# Reshaping a minibinder against a Flavobacteriales outer membrane protein

The surface this binder covers is a patch of strands and loops, with hydrophobic side chains set among charged groups and exposed backbone. It belongs to a Protochlamydia outer membrane protein domain-containing protein from Flavobacteriales.

Target sequence: MIMNKWPLLLLLSFLSSLANAQEKERQSYIIPYVGWNQEKLNWNIAGNENGQYPNVLSELKWQQLRGPEMGIISAVSISSRFQVRWNFSYQAITSGTVNDTDYAGDNRALKTAEFNLQADKGYTIKTRLELSYLLWTNQTFSFRPHAGYFGSYQKLYMLDGDTPLIPGKELKSTYKPEWHGAVLGLETNFKKENWNVNLDISGMYFPQYSATANWNLREELRRPVSFEHRSKGKGFDTGLRIGYQLGQRIQPFISARYTQIEAGKGTDKLYMANGDIYKSRLNEVNSSSISFGIGVKILF

Starting minibinder, 81 residues: DPSYEHVEKEVLMIAYRSGIKYELVKIREEGDRAYYQATFYNQKGEPVVVQYEAYKNENGKLKARIIALSDDGEHFEYLPE

Co-folded model of the target and the binder:
């Protein structure tokens, strides 16, 4: 992964400036965290643009994609009630499997191929940029709706296991989905003494799901882009943090988060090495993840 | 033969996605409809047979629908319309 350092440096500079303006109330914060994530993603396509013949031609299932996650949640108060929030996370995929099944007949009949392969490389990057509003608060509860942009970028692999699928050839196929859209959510915090329980629920709408694939499993396909998917989607996300406030600035916590996103009917374009282009219907994309983490909320 | 070419597009999607070979032959004609059989061979070399009906719809567009399936080339499961 190559990371551009300039956006991070600009963000840190901006946060420092606002922190000096906000120091008396300590409403702004930064949350470095690490964790462990398990994710899955599947899609299937039909044989033609009308979703027919067969109604499911090819089906890919990435399962048990696991690995360490790290991230930063930051929030800068711009008034007593409004915050600008920026969230970034990176998950490395260090284990997982993928099933690739193809069919010639309708209703998943007449398998033409099935492969069970390794998917123990890759990554998922997620980011959010949001505005949040402190709608209501007392000594025990706070109620904070938030809205903004959500983006996800992934690189998923289909790799050989112990025995190469094709002797003499290293299988290294990739699928790179991108989800871009809007998020609307609600954060509730319950405080008792130094304990804090934070619950977040979000809904998402994705006017853009897209993916490209580099599919070296099939020599006849064009590379580096062998096929392309486009669609629209929706999803939801829920998160829980349980933290303990130490003094005025530091709150260590544990966390769990569940995300479910899906894309509906869309387009599949298959690019042949000879220049031909074939089109079919992307029937659906489904993805979910669960993560557990530990981190520290640092108020400033 | 435009109906053969139309059926072959459907067959090629299956063949290209699975990375397998195919054989496509016309098996009969009845009135304004033509019937084709595609034989694929799966990873194990076993036959996978699909029969198509080619016809023109109300708008004059060529269509190819799957009418029968077989995993041995001898016993066919026929699909409703």
């Amino acid at each position: 992964m190559i990371m551009n350092k300039w956006p991070l440096l600009l963000l840190l500079s901006f946060l420092s400036s606002l922190a000096n303006a906000q120091e008396k109330e300590r409403q702004s914060y930064i949350i470095p965290y690490v964790g462990w994530n398990q994710e899955k993603l599947n899609w299937n396509i039909a044989g033609n643009e009308n979703g027919q013949y067969p109604n499911v031609l090819s089906e890919l299932k990435w399962q048990q994609l696991r690995g360490p996650e790290m991230g930063i949640i930051s929030a800068v108060s711009i008034s007593s009630r409004f915050q600008v929030r920026w969230n970034f996370s990176y998950q490395a995929i260090t284990s997982g499997t993928v099933n690739d099944t193809d069919y010639a007949g309708d209703n998943r009949a007449l398998k033409t191929a099935e492969f069970n392969l390794q998917a123990d490389k890759g990554y998922t990057i997620k980011t959010r940029l949001e505005l949040s509003y402190l709608l209501w608060t007392n000594q025990t509860f706070s109620f904070r709706p938030h809205a903004g942009y959500f983006g996800s970028y992934q690189k998923l692999y289909m790799l050989d296991g112990d025995t190469p699928l094709i002797p003499g050839k290293e299988l290294k196929s990739t699928y790179k989905p991108e989800w871009h859209g809007a998020v609307l959510g609600l954060e509730t915090n319950f405080k008792k003494e130094n304990w804090n329980v934070n619950l977040d629920i979000s809904g998402m709408y994705f006017p853009q799901y897209s993916a490209t694939a580099n599919w070296n499993l099939r020599e006849e396909l064009r590379r580096p882009v062998s096929f392309e998917h486009r669609s629209k989607g929706k999803g939801f996300d829920t998160g829980l943090r349980i933290g303990y406030q130490l003094g005025q600035r530091i709150q260590p916590f544990i966390s769990a988060r569940y995300t479910q996103i899906e894309a509906g009917k869309g387009t599949d374009k298959l690019y042949m090495a000879n220049g031909d282009i074939y089109k079919s219907r992307l029937n659906e994309v489904n993805s979910s993840s669960i993560s557990f983490g530990i981190g520290v909320k640092i108020l400033f | 033969d435009p109906s053969y070419e139309h059926v072959e597009k459907e067959v090629l999607m299956i063949a290209y996605r699975s990375g397998i070979k195919y054989e496509l032959v016309k098996i009969r004609e009845e009135g304004d409809r033509a019937y084709y059989q595609a034989t694929f061979y799966n990873q194990k070399g076993e036959p996978v047979v699909v029969q198509y009906e080619a016809y023109k719809n109300e708008n004059g567009k060529l269509k190819a629908r799957i009418i029968a399936l077989s995993d041995d080339g001898e016993h066919f499961e026929y699909l409703p319309e």

All structures and binding effects here are computed from modelled interfaces, not measured. Each mutant is compared with the working design, the best binder so far, and mutations always refer to the binder.

## Arg65Trp

Problem: Any predicted binding penalty from Arg65Trp?

Solution: Yes, a penalty. Arginine on the binder's fourth strand rests against target Tyr53, and so does tryptophan. The contacts leave the loss unexplained, but pairing two aromatic residues evidently guarantees nothing.

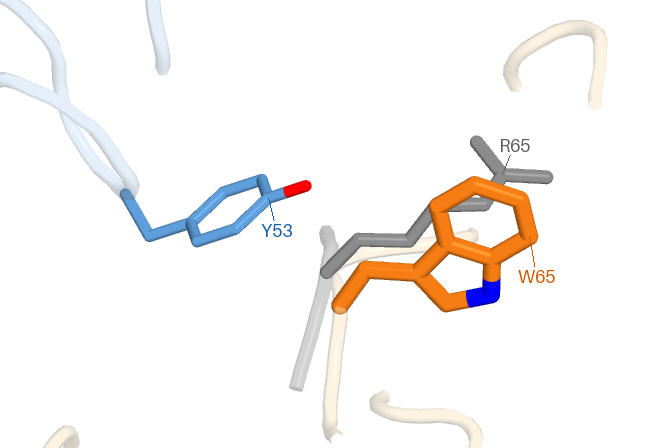
Arg65Trp beside target Tyr53, with the old side chain gray, the new one orange and the target blue. These views use one predicted model apiece and draw its polar contacts as dashes; the text goes by what most predictions agree on, which may be fewer bonds.

## Val49Trp

Problem: Could you say whether Val49Trp is favourable for predicted binding?

Solution: It is neutral, and is not kept. Either side chain on the third strand only grazes target Leu110. Elsewhere, binder Arg17 gains contact with target Phe227 and binder Ser18 a hydrogen bond to target Asp102, without evident benefit.

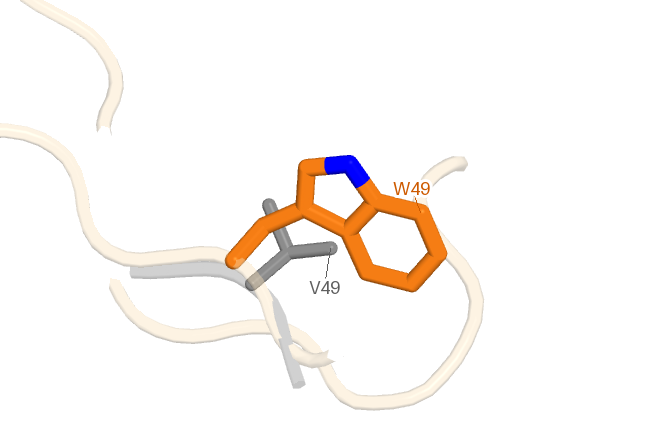
Val49Trp, with no target residue close enough to draw.

## Ala64Ser

Problem: True or false: the Ala64Ser mutant is predicted to bind less tightly than the working design.

Solution: False; predicted binding is roughly equal, and alanine stays. Both residues merely brush target Tyr53 from the fourth strand, and the added hydroxyl finds no hydrogen-bond partner on the target.

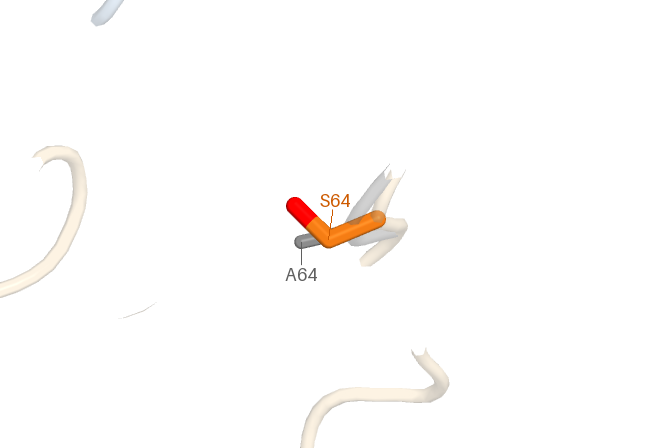
Ala64Ser, with no target residue near enough to show.

## Met13Gln

Problem: Does Met13Gln carry a penalty in modelled binding?

Solution: Yes, it does. Methionine on the first helix lies against target Leu57 and Tyr278. Glutamine keeps the tyrosine contact and hydrogen-bonds to the backbone of target Lys279, but loses the leucine. Binder Tyr16 and Ser18 also gain hydrogen bonds, yet these apparently cannot replace methionine's hydrophobic fit.

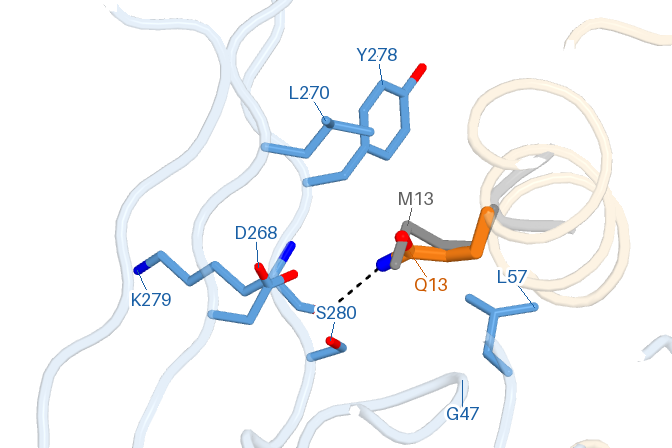
Met13Gln among target residues including Leu57, Tyr278 and Lys279.

## Arg65Ile

Problem: Would you expect Arg65Ile to favour binding?

Solution: No, it is predicted to be unfavourable. Isoleucine still meets target Tyr53, but binder Met13 loses target Tyr278. Since tryptophan also falls short here, arginine's charge or flexible reach may matter.

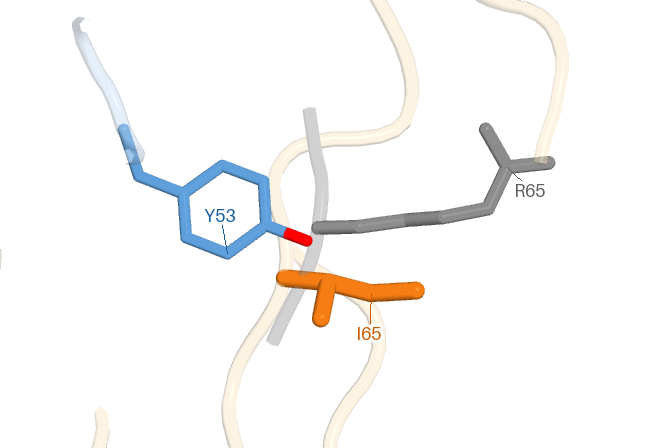
Arg65Ile next to target Tyr53.

## Asn42Tyr

Problem: True or false: Asn42Tyr weakens predicted binding.

Solution: True, and by a wide margin. Asparagine on the second strand sits against target Thr112, whereas the mutant cannot be placed reliably on the target. The ring may be too bulky, though its contacts are unknown.

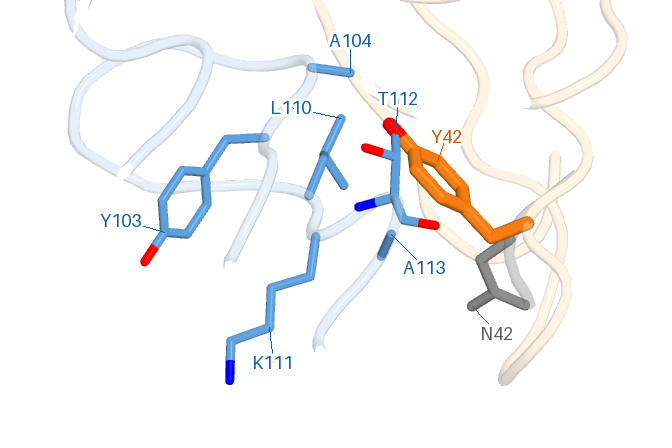
Asn42Tyr overlaid on the working design's pose, near target Lys111, Thr112 and Ala113.

## Met13Phe

Problem: Any cost to computed binding from Met13Phe?

Solution: Yes, a cost. Phenylalanine keeps target Leu57 and Tyr278 and adds target Gly47, Leu270 and Ser280, while binder Arg17 reaches target Phe227. However, binder Ile14 loses target Pro54 and Ala104, and binder Ser18 loses its hydrogen bond to target Thr112. The ring seems to gain contacts at its neighbours' expense.

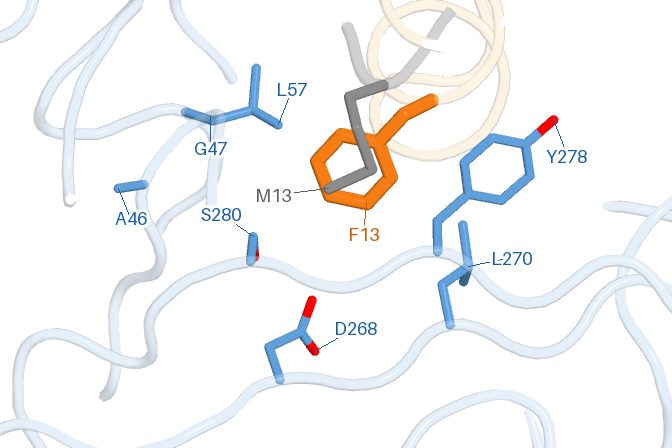
Met13Phe with target Gly47, Leu57, Leu270, Tyr278 and Ser280.

## Gln43Phe

Problem: May I ask whether Gln43Phe is a favourable change for predicted binding?

Solution: No, it is strongly unfavourable. This loop glutamine touches target Ala113 and Phe115 and hydrogen-bonds to the backbone of target Glu114. Phenylalanine's side chain cannot make that bond, which may be why no dependable bound arrangement emerges.

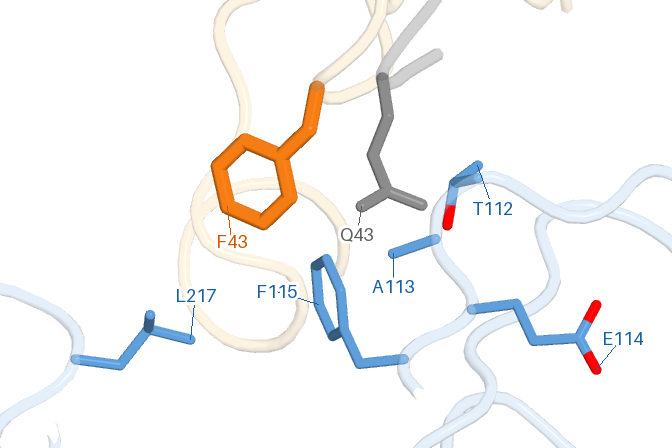
Gln43Phe near target Ala113, Glu114 and Phe115.

## Met13Tyr

Problem: True or false: the Met13Tyr mutant binds less tightly in the model.

Solution: True, far less tightly. Methionine's contacts with target Leu57 and Tyr278 give way to an uncertain placement of the binder. Taken with glutamine and phenylalanine, this suggests a site suited to a side chain that is both flexible and nonpolar.

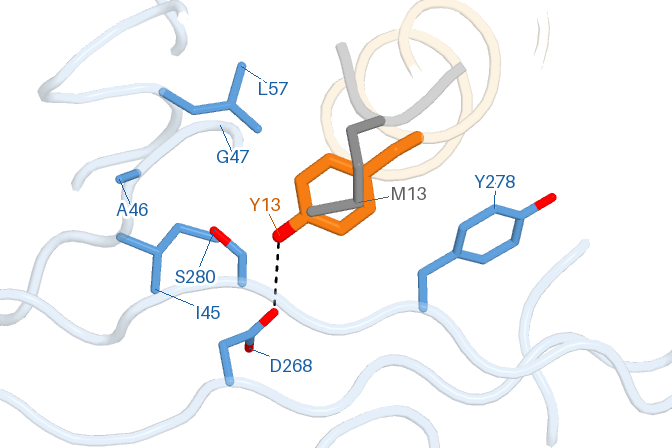
Met13Tyr amid target residues including Leu57, Asp268 and Tyr278.

## Asn42His

Problem: Is a binding penalty expected from Asn42His?

Solution: Yes, a large one is predicted. Where asparagine nestles against target Thr112, histidine yields no trustworthy complex. Even a ring smaller than tyrosine's appears to fit poorly.

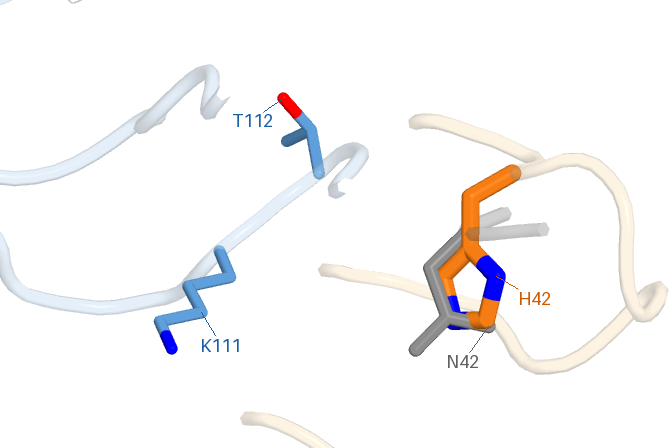
Asn42His beside target Lys111 and Thr112.

## Arg17Leu

Problem: Could you say whether Arg17Leu helps modelled binding?

Solution: No, it is highly unfavourable. From the first helix, arginine lies against target Ile45, Leu57 and Leu270, forms a salt bridge with target Asp268, and hydrogen-bonds through its backbone to target Arg218. The mutant has no convincing docked position, plausibly because leucine lacks both the reach and the charge.

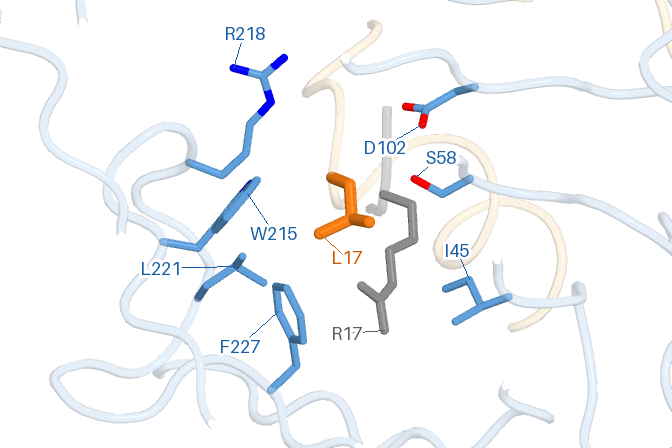
Arg17Leu with target residues including Ile45, Arg218 and Phe227.

## Ile20Val

Problem: True or false: Ile20Val loosens predicted binding.

Solution: False; the mutant is predicted to bind more tightly and becomes the working design. Isoleucine in this loop presses on target Thr112, while valine, one carbon smaller, scarcely reaches it. Binder Arg17 gains target Phe227, but it also does so in the neutral Val49Trp mutant, so that contact alone is a weak explanation. Trimming may relieve crowding.

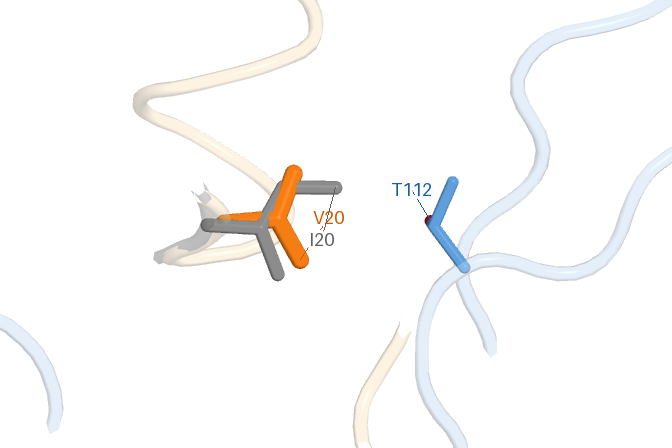
Ile20Val next to target Thr112.

## Glu10Gln

Problem: Any predicted binding penalty from Glu10Gln?

Solution: None; it's a bonus, and the mutation joins Ile20Val. Glutamate on the first helix touches and hydrogen-bonds to target Asn48. Glutamine instead bonds to the backbone of target Gly47 and Tyr53. Its neutral amide can donate as well as accept hydrogen bonds, which may suit this loop better.

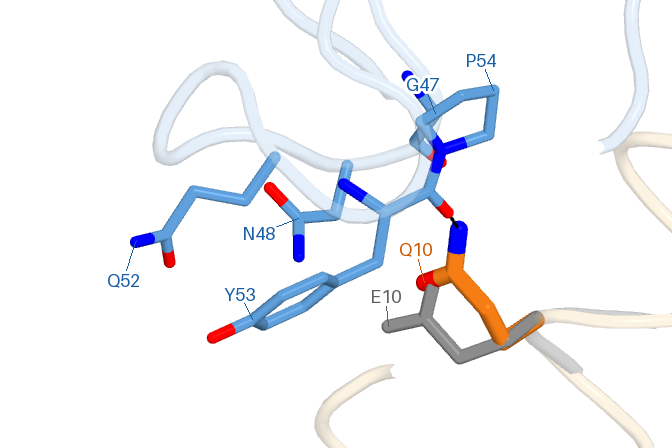
Glu10Gln near target Gly47, Asn48 and Tyr53.

## Leu69Gln

Problem: Would you call Leu69Gln favourable for computed binding?

Solution: Yes, favourable, and it is carried forward. On the fourth strand, glutamine preserves leucine's contacts with target Gly105 and Leu110 and adds a hydrogen bond to the backbone of target Asp106, which binder Leu79 now touches too. These gains apparently outweigh the loss of binder Gln10's bond to target Gly47.

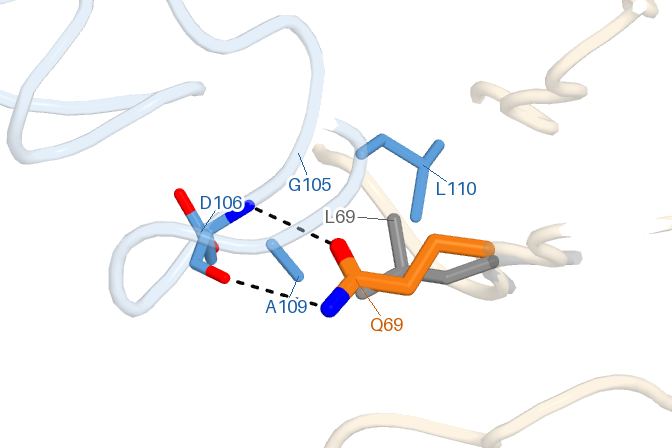
Leu69Gln with target Gly105, Asp106, Ala109 and Leu110.

## Asn42Phe

Problem: True or false: the Asn42Phe mutant is expected to bind less tightly than the working design.

Solution: True, predicted binding is much weaker. Phenylalanine still meets target Thr112, and binder Ser18 gains contact there. But neighbouring binder Gln43 loses target Ala113 and its hydrogen bonds to the backbone of target Thr112 and Glu114. A ring here probably displaces the adjoining loop, which would also fit the tyrosine and histidine results.

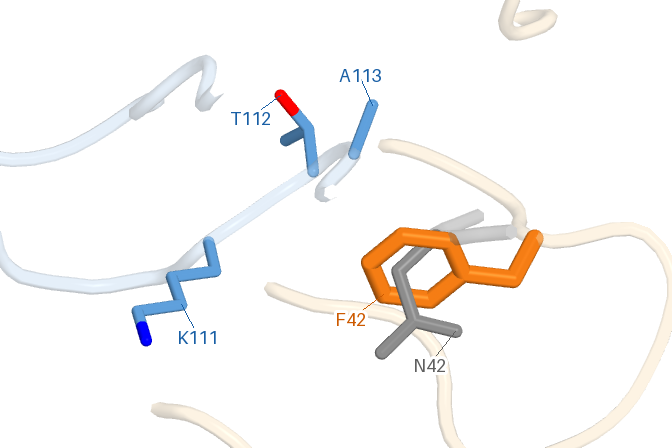
Asn42Phe beside target Lys111, Thr112 and Ala113.

## Glu10Gln + Ile20Val + Leu69Gln

The best design combines these three mutations. Its modelled interface is confident, and it is predicted to bind far better than the start.

Final sequence: DPSYEHVEKQVLMIAYRSGVKYELVKIREEGDRAYYQATFYNQKGEPVVVQYEAYKNENGKLKARIIAQSDDGEHFEYLPE

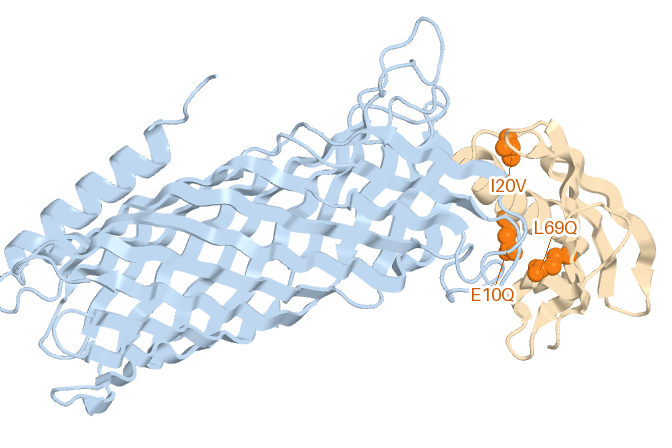
The whole final complex, with the target pale blue, the binder pale orange and Glu10Gln + Ile20Val + Leu69Gln as orange spheres.

The predictions favour an interface built on the binder's first helix. It needs a flexible, nonpolar Met13 against target Tyr278 and a long, positive Arg17 reaching target Asp268, with binder Ile14, Tyr16 and Ser18 adding contacts nearby. Along the target strand from Thr112 to Glu114, they favour the binder's small Val20, compact Asn42 and hydrogen-bonding Gln43. Arginine is the preferred choice among those tried at binder position 65, against target Tyr53, while glutamines at positions 10 and 69 suit the backbone of the target's loops.

They disfavour aromatic rings at binder positions 13, 42, 43 and 65, a polar replacement for Met13, and hydrophobic replacements for Arg17 or Arg65. On this surface, an extra contact seems to help only when the main hydrophobic contacts and polar anchors survive.